Side-chain choices in a minibinder against a DUF5615 protein

The target is a DUF5615 domain-containing protein from Methylobacterium, and the binder is a helical miniprotein of 90 residues. Every structure and every effect on binding described here is computed, not measured.

Target sequence: MKLVVDMNLSIAWIDALERRGFTAAHWSTIGPQDATDEAIMEWARANGAIVLTRDLDFGAALTRNALIAPSVIQLRCGRVELERHLALVTRVLSEHGGPLEIGAIITIEDERVRVRILDPNPIS

Starting binder: HKSLAELIAEAKRDYKYQKSRYEKLAKKGKFSLSIQGLLKRFKALIKYFEKQEDTEENREWFKELANGFVELLEKAIKALAKASPNLANQ

In silico complex, binder last:
């Protein structure tokens, strides 16, 4: 599994994720610093990458547009504590690989994890 | 009413059928990264539900998701069949 880390998380996440055996790149090394969420999602979709972000707008955009990719991990916290939140993210990557391969929105809030597989059939 | 195993067997047949259709188009130089992505995700869905309990909730959830993948693949493959050969994956 490959991750792209959004601008709202520090580049320190890359080395941290790689130490845990995950391939990751920070958006700052891929495209423009002011790229839209849509541009980041398009790149992630084309490259089979999971988006790691603090922004709930990624999940909302996927749902609104009935998209099934990319998978998104949304970290909802007031302040990022790298080692604590890295442990939660790496647990999610290990335990929910199936949903992430299909296409999923995973929200991490404190110690809670919510997993939603993206539905190709929008609610009618 | 079909079991989860029966629904999975049907989805596997649908997957193989759609994959074969795409492969025929790809041999004619008609490529799509989006169709490749849909096929990968459909296969991942099937693999995931092979490990789930056979409950009414899981049967309905799988059926909804699998039908969605089939519908997306039908539309995308039909559109690709009408397109000119492309250079993206030569």
């Amino acid at each position: 599994m490959k991750l792209v880390v959004d601008m709202n998380l520090s580049i320190a996440w890359i080395d941290a994720l790689e130490r845990r055996g995950f391939t990751a790149a920070h958006w700052s090394t891929i495209g423009p610093q002011d790229a839209t969420d849509e541009a980041i999602m398009e790149w992630a979709r084309a490259n089979g990458a999971i988006v790691l972000t603090r922004d709930l707008d990624f999940g909302a955009a996927l749902t609104r547009n009935a998209l099934i990719a990319p998978s998104v991990i949304q970290l909802r916290c007031g302040r990022v504590e790298l080692e604590r939140h890295l442990a939660l993210v790496t647990r999610v990557l290990s335990e929910h690989g199936g949903p992430l391969e299909i296409g999923a929105i995973i929200t991490i809030e404190d110690e809670r994890v919510r997993v939603r597989i993206l539905d190709p059939n929008p609610i009618s | 009413h079909k079991s989860l195993a029966e629904l999975i067997a049907e989805a596997k047949r649908d997957y193989k059928y759609q994959k074969s259709r795409y492969e025929k188009l790809a041999k004619k130089g008609k490529f799509s990264l989006s169709i490749q992505g849909l096929l990968k995700r459909f296969k991942a869905l099937i693999k995931y539900f092979e490990k789930q309990e056979d409950t009414e909730e899981n049967r309905e959830w799988f059926k909804e998701l699998a039908n969605g993948f089939v519908e997306l693949l039908e539309k995308a493959i039909k559109a690709l069949a009408k397109a000119s050969p492309n250079l993206a994956n030569q």

The site on the target combines a helical stretch from Gly98 to Ile102, the strand residue Ile117, and loop segments that include Ile68, Ala69 and the run from Leu118 to Asn121. Isoleucines and prolines make much of this surface hydrophobic, while Glu101 and Asp119 add negative charge.

The starting binder, our first lead, meets the site with its second and third helices. On helix 2, Arg41, Ala44, Leu45 and Tyr48 gather around the target's Ile102, and Leu38 touches the target's Ile68. On helix 3, Trp61, Glu64, Leu65, Phe69 and Leu72 lie along the target's Ile117 to Pro120. Each candidate makes one mutation in the current lead, the best binder so far, and is compared with it.

The first candidate, Leu72→Pro, is expected to reduce affinity. Leucine at this helix 3 position rests against the target's Pro120, and with proline the binder can no longer be placed reliably on the target. Proline lacks the backbone NH that a helix uses for hydrogen bonding, so a disturbed helix is a plausible cause.

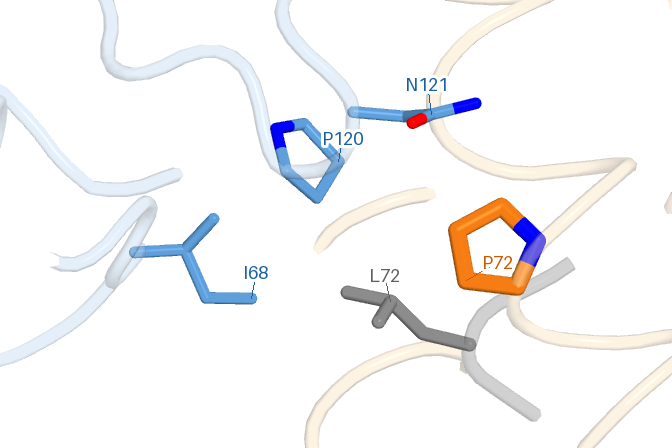
Leu72→Pro, with the old side chain in gray, the new one in orange, and the target's Ile68, Pro120 and Asn121 in blue. These views use one predicted model apiece and draw its polar contacts as dashes; the description keeps to bonds found in a majority of the models.

Arg41→Ile, on helix 2, is expected to reduce affinity sharply. The arginine lies against the target's Ala69 and Ile102, whereas the isoleucine variant has no dependable bound position. Those neighbors are hydrophobic, but a shorter, branched hydrocarbon apparently cannot replace arginine's reach and polar tip.

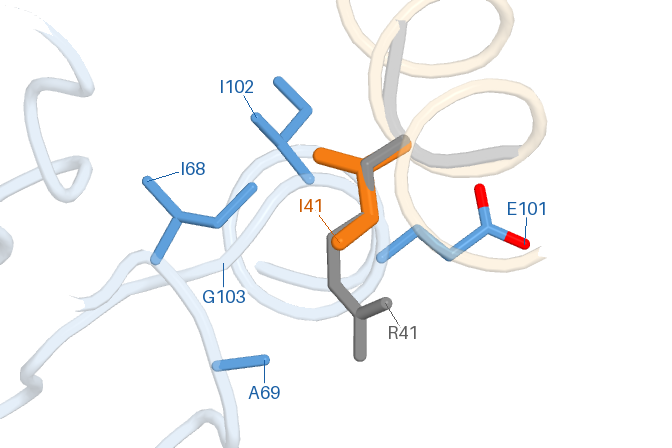
Arg41→Ile laid onto the lead's pose, near the target's Ile68, Ala69, Glu101 and Ile102.

With Leu72→Ile, predicted affinity stays about the same. Isoleucine touches the target's Pro120 as leucine does, and the binder's Arg41 picks up a contact with the target's Ile68. Exchanging hydrophobic side chains of equal size seems to matter little here, and the starting binder remains the lead.

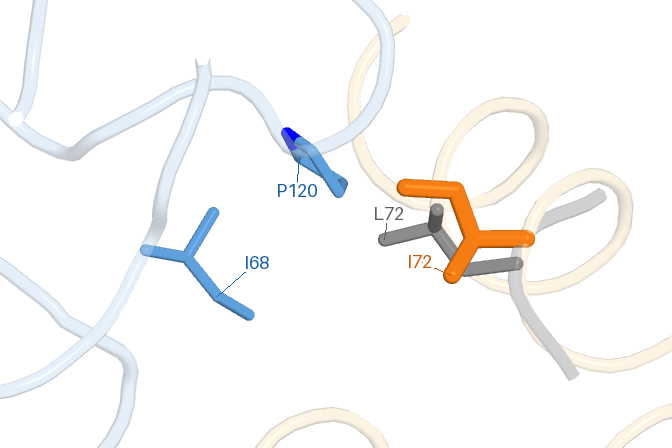
Leu72→Ile beside the target's Ile68 and Pro120.

Gly68→Ile, on the binder's helix 3, is expected to reduce affinity. Glycine only grazes the target's Pro120 and Asn121. Isoleucine makes a real contact with Pro120, but the binder's Phe69 and Leu72 lose theirs with that proline, and its Leu38 leaves the target's Ile68. The added bulk probably acts as a wedge, gaining a contact at its neighbors' expense.

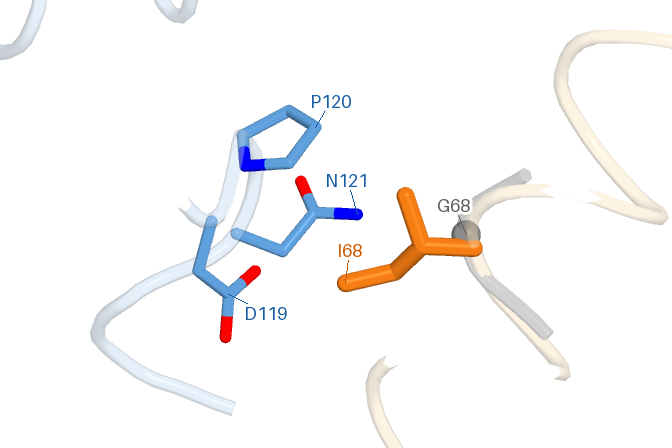
Gly68→Ile next to the target's Asp119, Pro120 and Asn121.

Leu72→Thr is expected to leave affinity essentially unchanged. Threonine keeps the contact with the target's Pro120 and adds a hydrogen bond to its backbone. Meanwhile, the binder's Arg41 trades the target's Ala69 for Ile68 and hydrogen bonds to the backbone of the target's Glu101. New hydrogen bonds do not guarantee a gain, since polar groups must give up water to form them. The lead stays as it is.

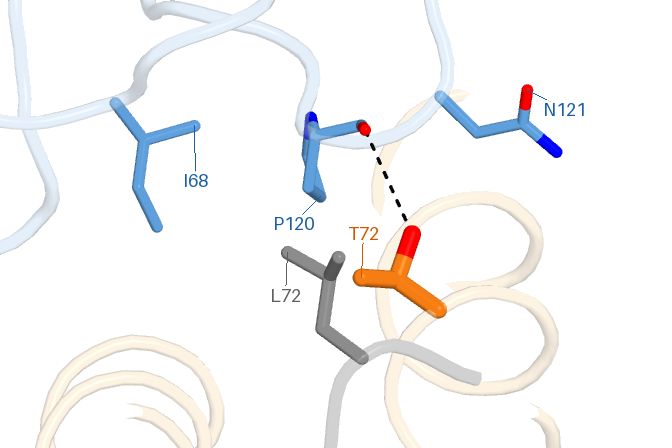
Leu72→Thr with the target's Ile68, Pro120 and Asn121.

Little change in affinity is expected from Arg41→Lys. Lysine keeps arginine's contact with the target's Ile102, touches Ile68 in place of Ala69, and hydrogen bonds to the target backbone at Glu101 and Ile102. The binder's Leu38, Ala44 and Tyr48 each lose some packing. Another long, flexible, positively charged side chain appears to be a fair substitute, though the lead keeps its arginine.

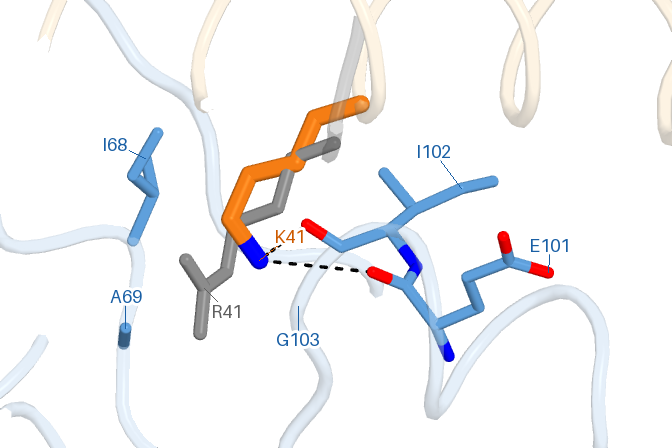
Arg41→Lys among the target's Ile68, Ala69, Glu101 and Ile102.

Gly68→Ser is expected to reduce affinity greatly. Where glycine sits lightly against the target's Pro120 and Asn121, serine leaves the complex too uncertain to read. Together with the isoleucine result, this suggests that helix 3 has little room for a side chain here, although the contacts do not explain why one as small as serine costs so much.

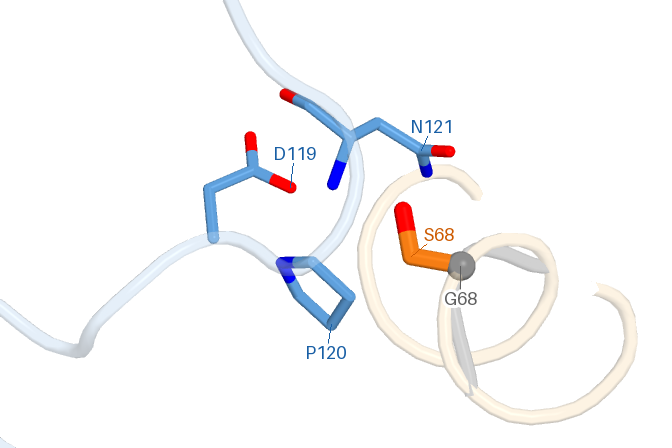
Gly68→Ser laid onto the lead's pose, by the target's Asp119, Pro120 and Asn121.

Leu72→Ser is expected to enhance affinity, and this candidate becomes the current lead. Like leucine, serine touches the target's Pro120. The binder's Arg41 shifts from the target's Ala69 to Ile68 and gains a hydrogen bond to the target backbone at Glu101, while the binder's Leu38 loses its contact. A small, unbranched residue may let the helices settle more comfortably. Threonine produces the same Arg41 changes without a gain, however, so those contacts alone cannot account for the result.

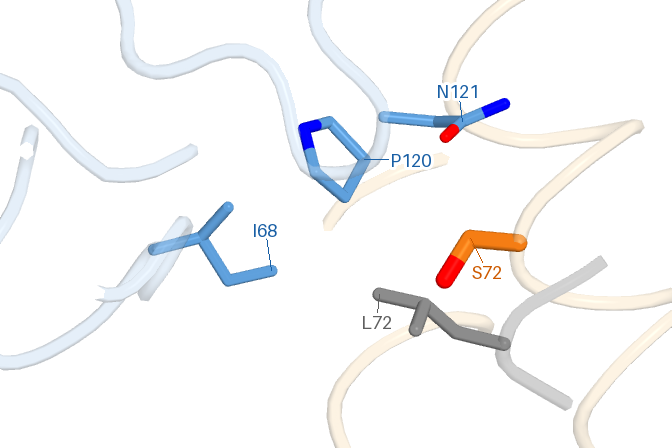
Leu72→Ser facing the target's Ile68, Pro120 and Asn121.

Tyr48→Arg, made in the lead that now carries Ser72, is expected to reduce affinity by a wide margin. From helix 2, the tyrosine spreads across the target's Gly98, Pro99, Ile102 and Ile117. With arginine, no convincing bound arrangement emerges. A broad aromatic ring suits this nonpolar patch, where a charged group would probably be costly to bury.

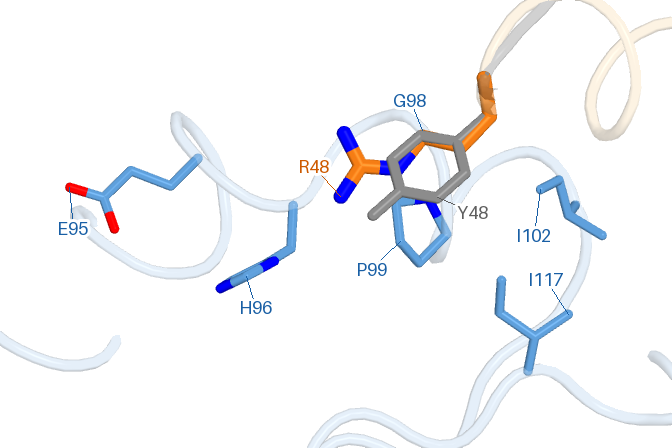
Tyr48→Arg laid onto the lead's pose, with the target's Gly98, Pro99, Ile102 and Ile117.

Glu64→Lys, on helix 3, is expected to enhance affinity. The glutamate holds a negative charge close to the target's Asp119, which is also negative, and lysine forms a salt bridge with that same aspartate. Replacing repulsion with attraction is the likely benefit. Lys64 joins Ser72 in the current lead.

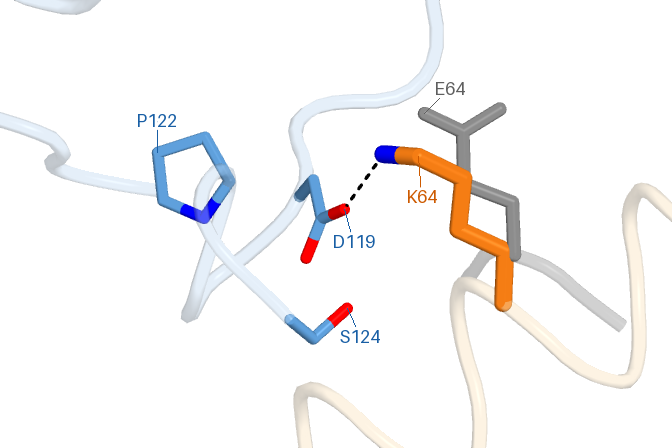
Glu64→Lys near the target's Asp119, Pro122 and Ser124.

The next candidate, Trp61→Gln, is expected to enhance affinity greatly. Tryptophan on helix 3 leans on the target's Ile117, which glutamine hardly reaches, so the contacts offer no direct explanation. Perhaps the bulky ring hinders the fit of the surrounding helices, or a polar, helix-friendly residue is better suited to the edge of the interface. The current lead now carries Gln61, Lys64 and Ser72.

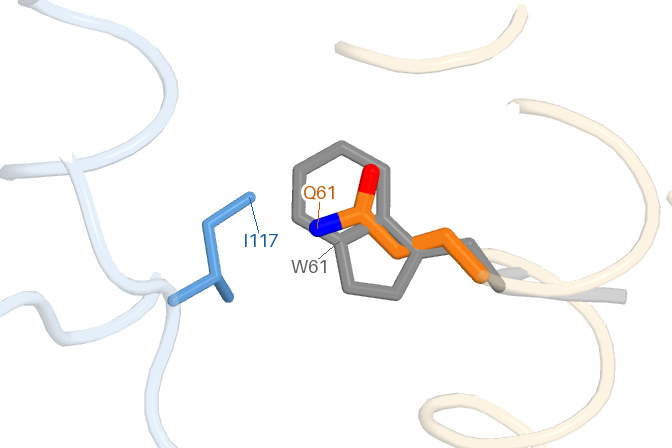
Trp61→Gln beside the target's Ile117.

For Gln18→Arg, expected affinity is about level with the lead's. The position is on helix 1, and neither side chain makes a lasting contact with the target, which fits the neutral result. The mutation is not carried forward.

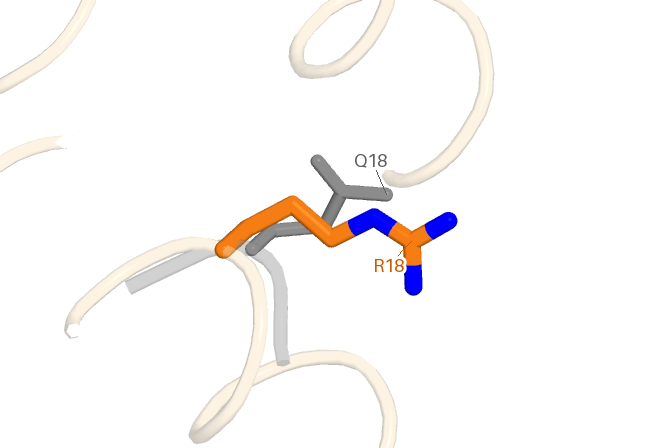
Gln18→Arg, with no target residue close enough to be drawn.

Ala44→Leu is expected to reduce affinity severely. Alanine on helix 2 fits against the target's Glu101 and Ile102. Leucine holds on to Glu101 alone, and the binder's Phe69 also loses touch with Ile102. The larger side chain seems to prop the binder away from the hydrophobic center of the site, so the lead keeps its alanine.

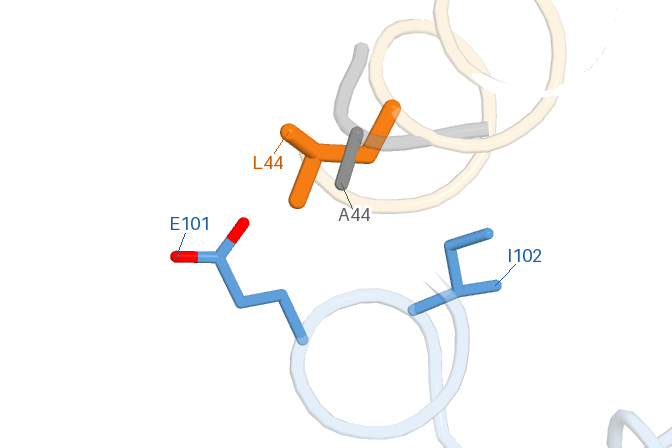
Ala44→Leu against the target's Glu101 and Ile102.

With Glu71→Phe, on the binder's helix 3, a reduction in affinity is expected. Glutamate hydrogen bonds to the target's Asn121, while phenylalanine simply rests against it. The binder's Ser72 gains a hydrogen bond to the backbone of the target's Pro120, but that apparently does not compensate. A polar partner seems to suit the asparagine better than a hydrophobic ring does, and Glu71 stays.

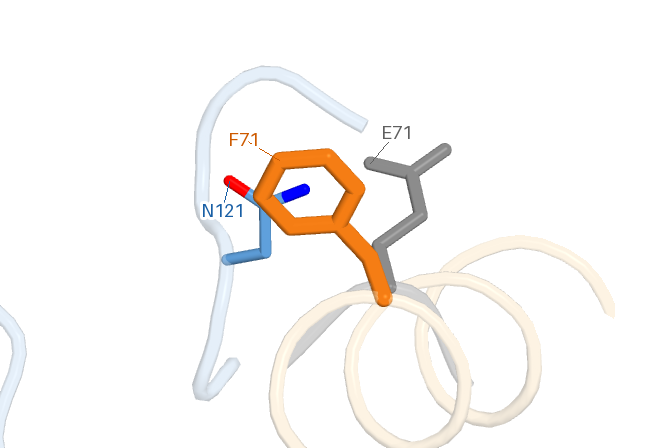
Glu71→Phe next to the target's Asn121.

Arg41→Asn is expected to reduce affinity steeply, leaving the lead unchanged. In the current lead, arginine lies against the target's Ile68 and Ile102 and hydrogen bonds to the target backbone at Glu101 and Ile102. Asparagine keeps all of this except the bond to Glu101, but it is also shorter and uncharged. Since lysine is tolerated and isoleucine is not, length and positive charge probably both matter. The target's helix ends here, and the exposed carbonyls at a helix's C-terminal end are natural partners for a cation.

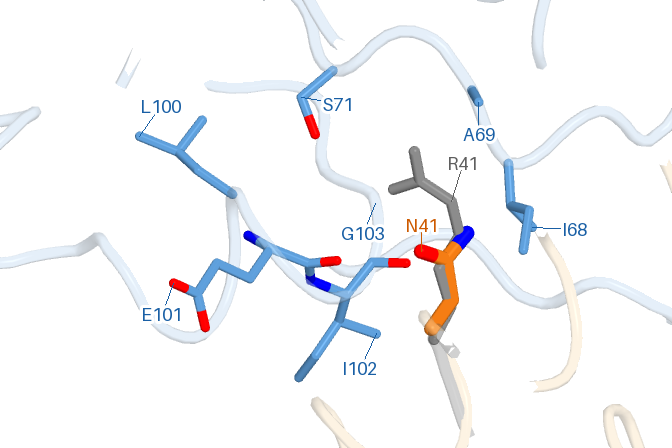
Arg41→Asn among the target's Ile68, Glu101, Ile102 and Gly103.

A large reduction in affinity is expected from Lys75→Arg, which is not kept. Lysine on helix 3 only brushes the target's Asn121, whereas arginine forms a hydrogen bond with it. The contacts do not explain the loss, a reminder that a conservative mutation with an added bond can still fare poorly.

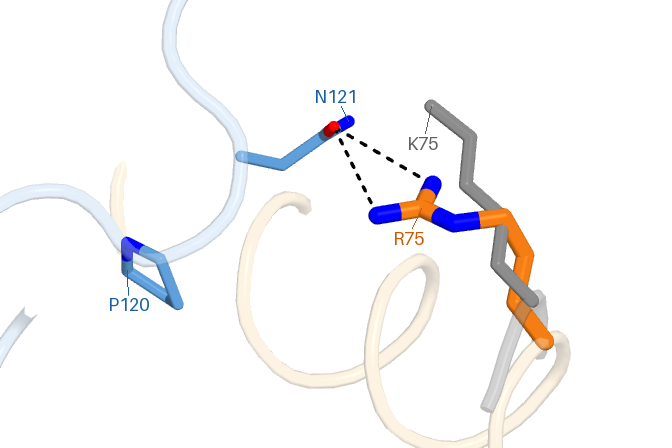
Lys75→Arg near the target's Pro120 and Asn121.

The best design in the series is Trp61→Gln/Glu64→Lys/Leu72→Ser, a combination expected to enhance affinity greatly over the starting binder.

Final sequence: HKSLAELIAEAKRDYKYQKSRYEKLAKKGKFSLSIQGLLKRFKALIKYFEKQEDTEENREQFKKLANGFVESLEKAIKALAKASPNLANQ

Its interface is predicted with confidence. The binder's Arg41, Ala44, Leu45, Tyr48 and Phe69 surround the target's Ile102. At the edges, the binder's Lys47 forms a salt bridge with the target's Glu101, and the binder's Glu71 hydrogen bonds to the target's Asn121. The Lys64 salt bridge is not among the steady contacts of this final model, so removing the repulsive glutamate may matter more than the bridge itself.

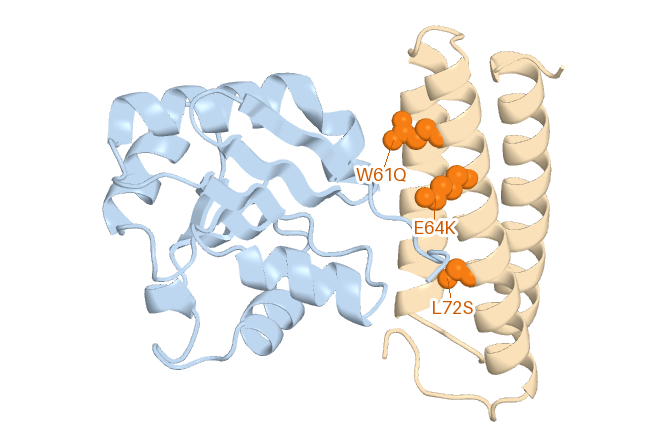
The final complex, with the target in pale blue, the binder in pale orange, and the side chains of Trp61→Gln/Glu64→Lys/Leu72→Ser as orange spheres.

For this target, the predictions favor a binder that fits closely over the hydrophobic surface formed by Ile68, Ile102, Ile117 and Pro120. On the binder, that means an aromatic ring such as tyrosine at 48 and a long, positive side chain at 41 to reach the backbone at the end of the target's helix. Leu45, Leu65 and Phe69 supply further nonpolar packing, though no candidate tests them. Small residues appear just as important, with alanine favored at 44, glycine at 68 and serine at 72.

Around that core, the predictions prefer polar binder residues: glutamine over tryptophan at 61, lysine at 64, glutamate at 71 and lysine over arginine at 75. They argue against a negative charge at 64 beside the target's Asp119, arginine at 48, a short, uncharged residue at 41, proline at 72, phenylalanine at 71, and added bulk at 44 or 68, where the two proteins seem to need a close approach.